The target is a molecular chaperone from Microbacterium, possibly just one domain of it.

Target sequence: MSVSLRVGPIAYPIGRADFVGSFFDTVTVRLEGGARGSRFPTLAGLYRDGELSPDAAELARVELADVERELRQHPPADVIWDIDKSDVSPPWGSDIADTITSLGDYFVTADGRQLIAVMDTALDASVRTGKPVRIV

Starting minibinder, 79 residues: NVMLDFYKELHEEGVVGTLDDFKEAAGEVVAESNDVEVDTENMTSDELQDFYLYFGDFDDYHFDLIYERAKKVSLKNRQ

Every structure and outcome here is a computed prediction, and none has been checked by experiment.

The first step is G56P, in a binder loop just past helix 3, and its predicted effect is positive. Glycine only grazes the target's R128, while proline brushes both R128 and D124. Such light contacts explain little, so the benefit may come from proline stiffening the loop. This variant becomes the current lead.

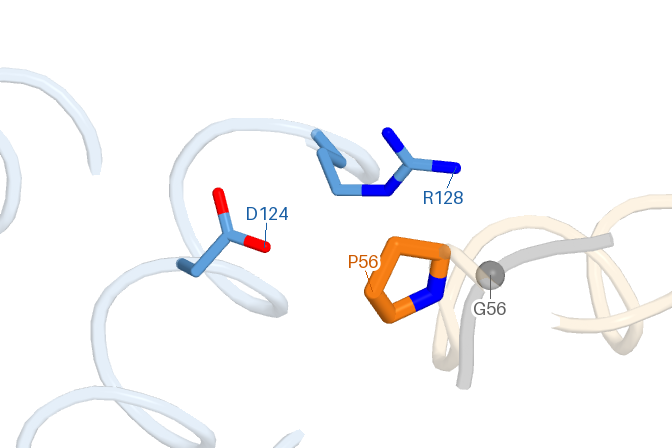
G56P beside target D124 and R128, with the old side chain in gray, the new one in orange and target residues in blue. Throughout, dashed lines are the polar contacts of just the one model drawn; the text goes by what most predictions agree on, which may be fewer bonds.

With Y54A, in helix 3, the modelled interaction gets much stronger. Tyrosine lies across the target's V7, P9, I10 and T129, whereas alanine rests against A125. Binder D50 now reaches target P9 and T129, and binder E37 meets target P13, although the binder's V38 and D39 lose touch with target I10 and R6, respectively. Removing the bulky ring plausibly lets the helix settle closer. The replacement joins G56P in the current lead.

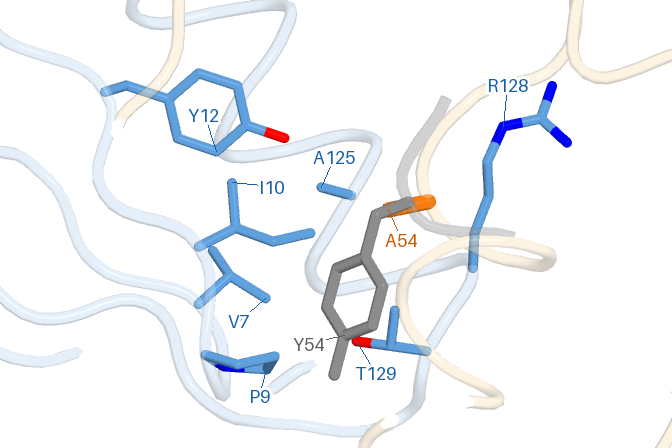
Y54A among target V7, P9, I10, Y12, A125, R128 and T129.

The loop replacement D35G leaves predicted binding about the same. Both residues hydrogen-bond to target R113 through their backbone, which may be why the side chain is dispensable. The current lead keeps D35.

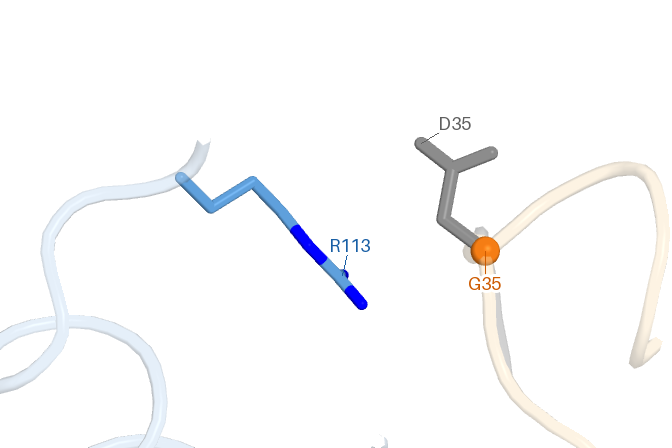
D35G next to target R113.

A70G, in helix 4, is also neutral in the prediction. Neither residue makes steady contact with the target. A salt bridge returns elsewhere, between binder D39 and target R6, but brings no evident gain, and A70 stays.

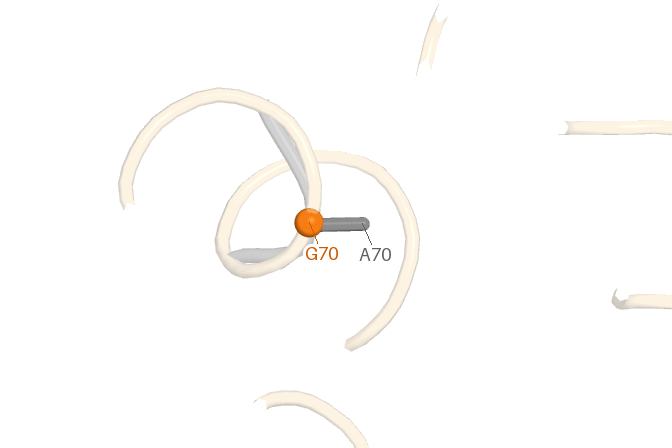
A70G, with no target residue near enough to draw.

Back in helix 3, D50V is predicted to weaken binding. Aspartate sits against the target's P9, T129 and K131 and forms a salt bridge with that lysine. Valine keeps these neighbors and adds target I10, but cannot pair with the positive charge, a likely reason for the decline. Binder E47 also slips off target P9, while binder D39 regains its bridge to target R6. The replacement is dropped.

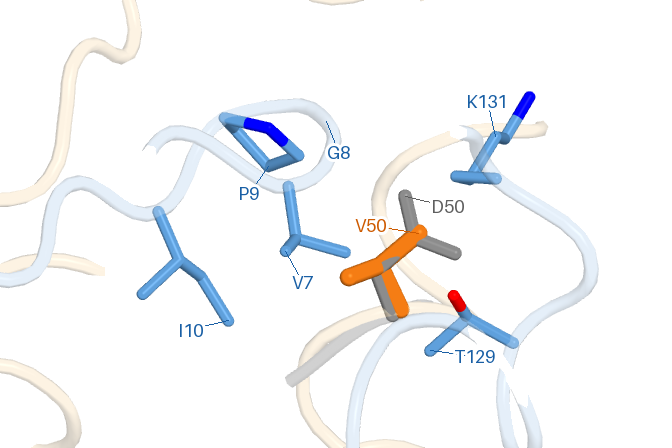
D50V with target V7, G8, P9, I10, T129 and K131.

D50T puts a small polar residue at the same site, and the predicted effect is negative. Threonine touches target P9, I10 and T129 but loses K131 altogether, and binder F51 parts from target P9. A hydroxyl seems a poor substitute for the carboxylate, even with the binder's D39 bridge restored. The current lead is unchanged.

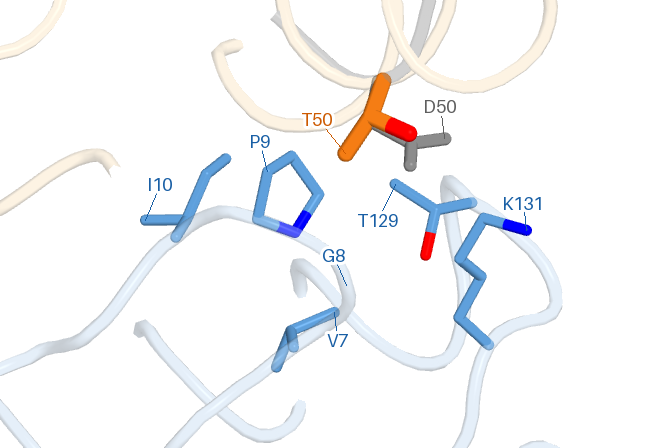
D50T with target V7, G8, P9, I10, T129 and K131.

D50F makes the modelled interaction much weaker. Phenylalanine contacts target G8, P9, T129 and K131, again without the salt bridge. Its neighbors suffer too: binder F51 loses target P9 and I10, and binder L53 loses target T129. The ring probably wedges the helix away, compounding the loss of charge. D50 stays.

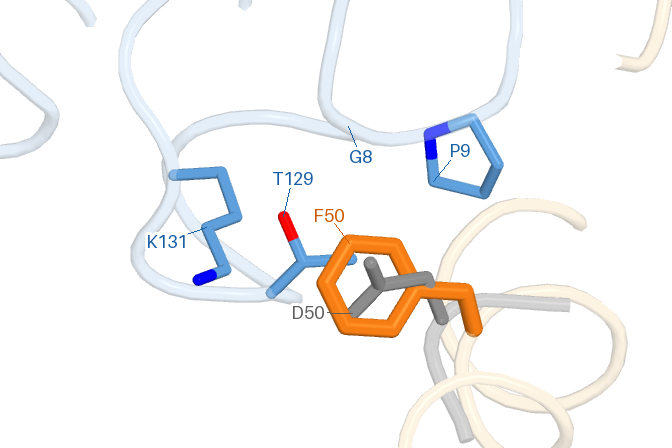
D50F near target G8, P9, T129 and K131.

The next step, A54V in helix 3, has a negative predicted effect. Valine retains alanine's contact with target A125 and adds I10, and binder D39 again pairs with target R6, so the contacts alone do not explain the result. Since both valine and tyrosine fare worse than alanine, this spot appears to have room for only a small side chain. Alanine is retained.

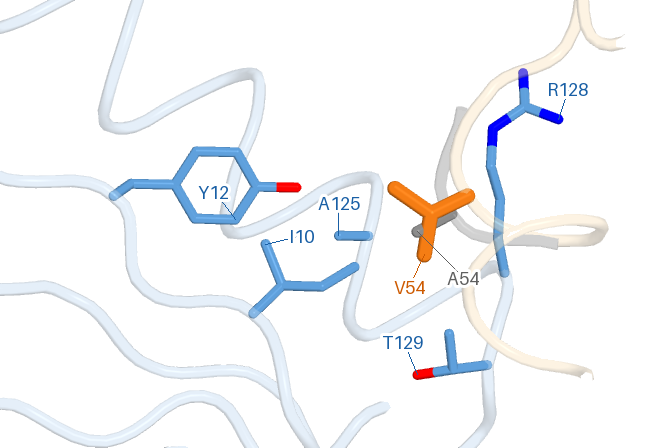
A54V among target I10, Y12, A125, R128 and T129.

M43Y, in the loop before helix 3, is predicted to weaken binding sharply. Methionine leans on target P9. Tyrosine does too, while also touching G8 and hydrogen-bonding to its backbone. Around it the interface shifts: binder V38 gains target I10, and binder D39 and L48 gain target P9, but the binder's E47 and D50 lose that proline, and D50 also leaves target T129. The rigid ring may unseat helix 3 at a cost the new contacts cannot repay. M43 remains.

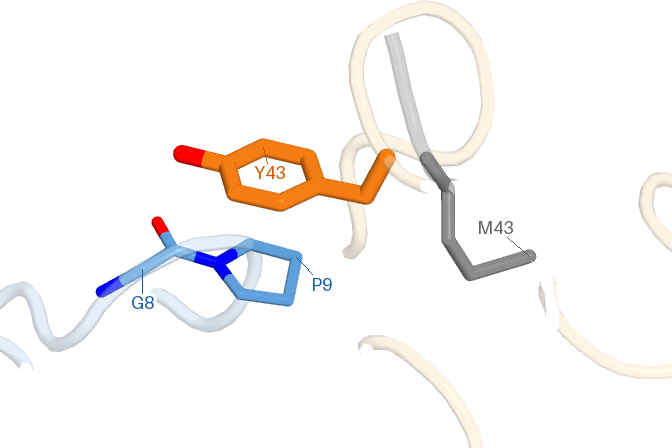
M43Y beside target G8 and P9, with the old binder laid onto the new pose.

E37K reverses a charge in the loop after helix 2, and the modelled interaction holds steady. Like glutamate, lysine makes a backbone-to-backbone hydrogen bond with target A11 and lies against P13. The sign of the charge seems unimportant here, and the current lead keeps E37.

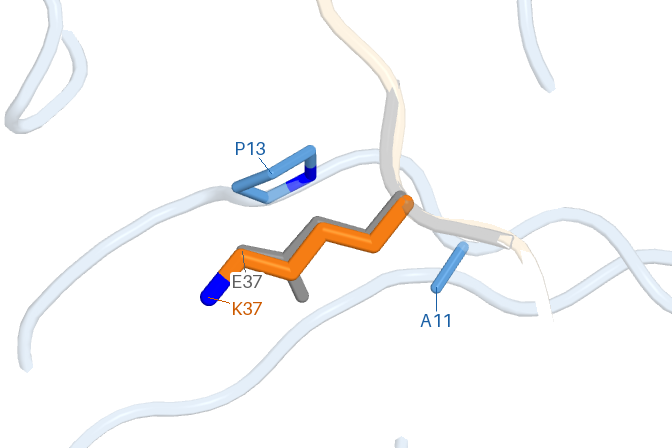
E37K alongside target A11 and P13.

Shortening that side chain with E37N makes little predicted difference. Asparagine gives up the contact with target P13 but preserves the backbone bond to A11, suggesting that the main chain does the useful work at this position. The replacement is not carried forward.

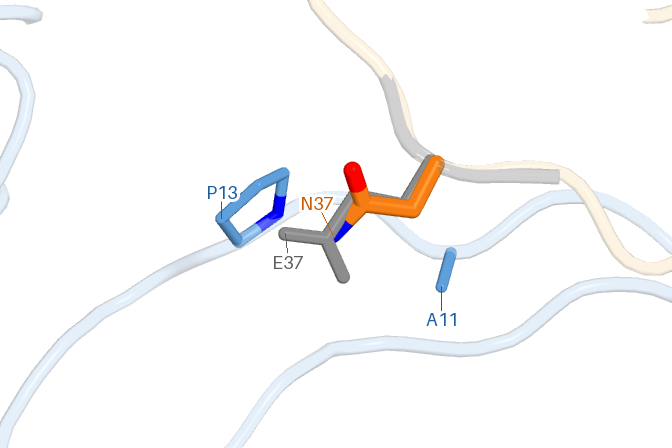
E37N alongside target A11 and P13.

With F51Y, in helix 3, the modelled interaction gets weaker. Both rings touch target P9 and I10, and binder D39 recovers its contact and salt bridge with target R6, so no lost contact accounts for the outcome. One possibility is that the added hydroxyl is too polar or too bulky for this greasy patch. Tyrosine is set aside.

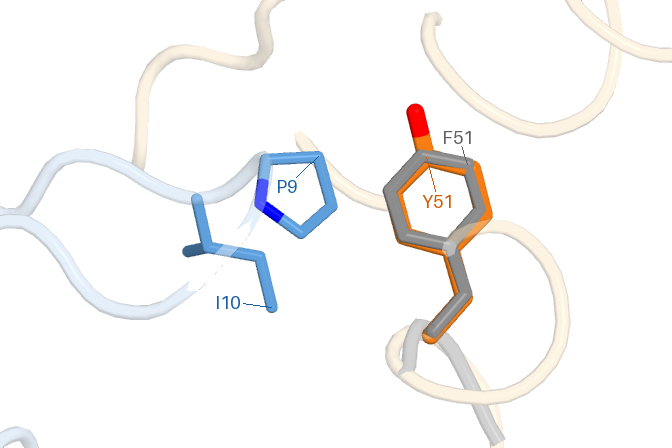
F51Y against target P9 and I10.

F51L, at the same position, is predicted to strengthen binding. Leucine lets go of target P9 but holds I10, and its smaller, flexible hydrocarbon side chain may fit that isoleucine more comfortably than a ring. Binder D39 bridges to target R6 as well, though that also happens in neutral and weaker variants. F51L enters the current lead.

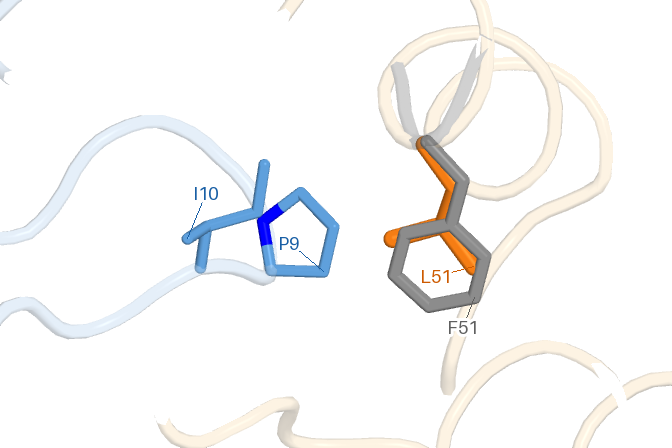
F51L against target P9 and I10.

The predicted effect of E47D, in helix 3, is neutral. Aspartate maintains glutamate's contact with target P9 and adds a salt bridge to K131, while binder M43 comes away from target P9. Gain and loss may cancel, and E47 stays.

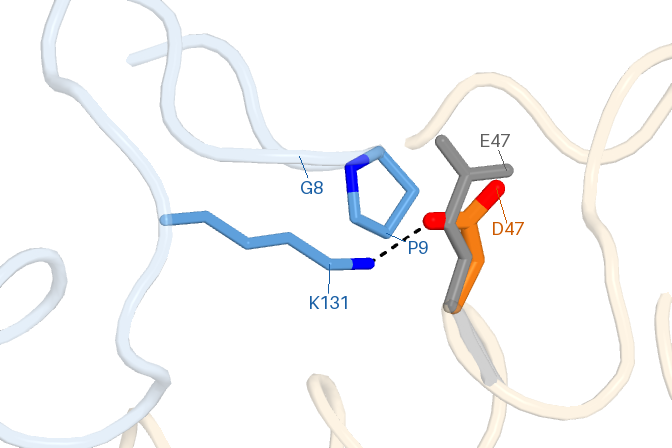
E47D near target G8, P9 and K131.

A70G is tried again, now with L51 in place, and predicted binding hardly moves. This helix 4 position has no lasting contact with the target as either alanine or glycine. The current lead stands.

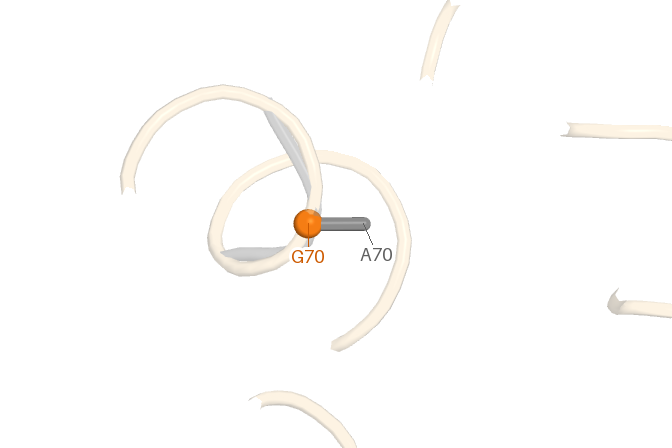
A70G, with no target residue close enough to appear.

D39F, in the loop between helices 2 and 3, leaves the modelled interaction essentially unchanged. Phenylalanine forfeits aspartate's salt bridge with target R6, yet still lies against that arginine, adds A11 and keeps the backbone hydrogen bond to P9. Binder E37 loses target P13. Either the new packing compensates or the bridge contributes little, and the replacement is not kept.

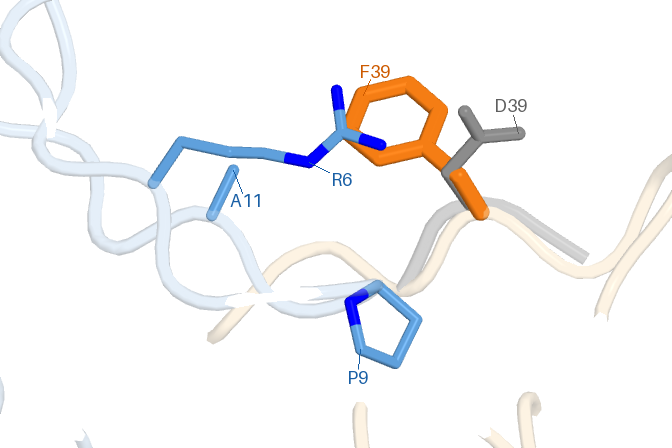
D39F with target R6, P9 and A11.

The best design overall carries F51L/Y54A/G56P. It is predicted to bind much better than the start, and its interface is modelled with confidence.

Final sequence: NVMLDFYKELHEEGVVGTLDDFKEAAGEVVAESNDVEVDTENMTSDELQDLYLAFPDFDDYHFDLIYERAKKVSLKNRQ

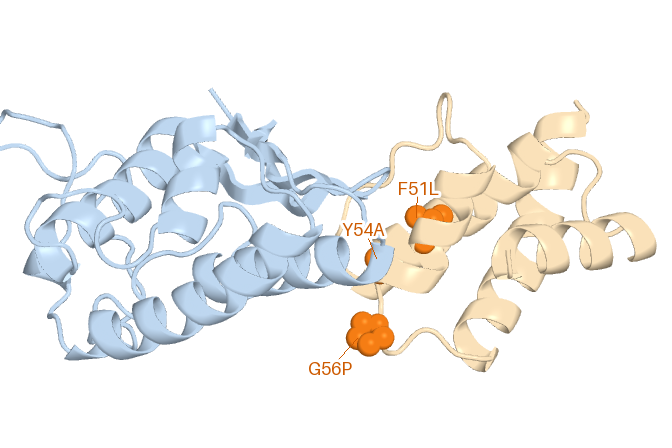
The final complex, with the target in pale blue, the binder in pale orange and the F51L/Y54A/G56P side chains as orange spheres.

Against this target, the predictions favor a binder that fits closely around the target's P9 and I10, using a loop and helix 3. The loop contributes backbone hydrogen bonds from binder positions 35, 37 and 39 to target R113, A11 and P9, respectively, and those positions tolerate every replacement tried. Binder V36 adds nonpolar contact with target I10 and Y12, and flexible M43 suits target P9 far better than tyrosine does.

Helix 3 is more selective. The predictions prefer aspartate at binder position 50, paired with target K131, leucine at 51 against target I10, and a small alanine at 54 facing target A125. The binder's D46, E47, L53 and F55 fill out this surface, and proline is preferred to glycine at 56, beside target R128. The changes to avoid are aromatic rings at binder positions 43, 50, 51 and 54, even the modest bulk of valine at 54, and removing the negative charge at 50.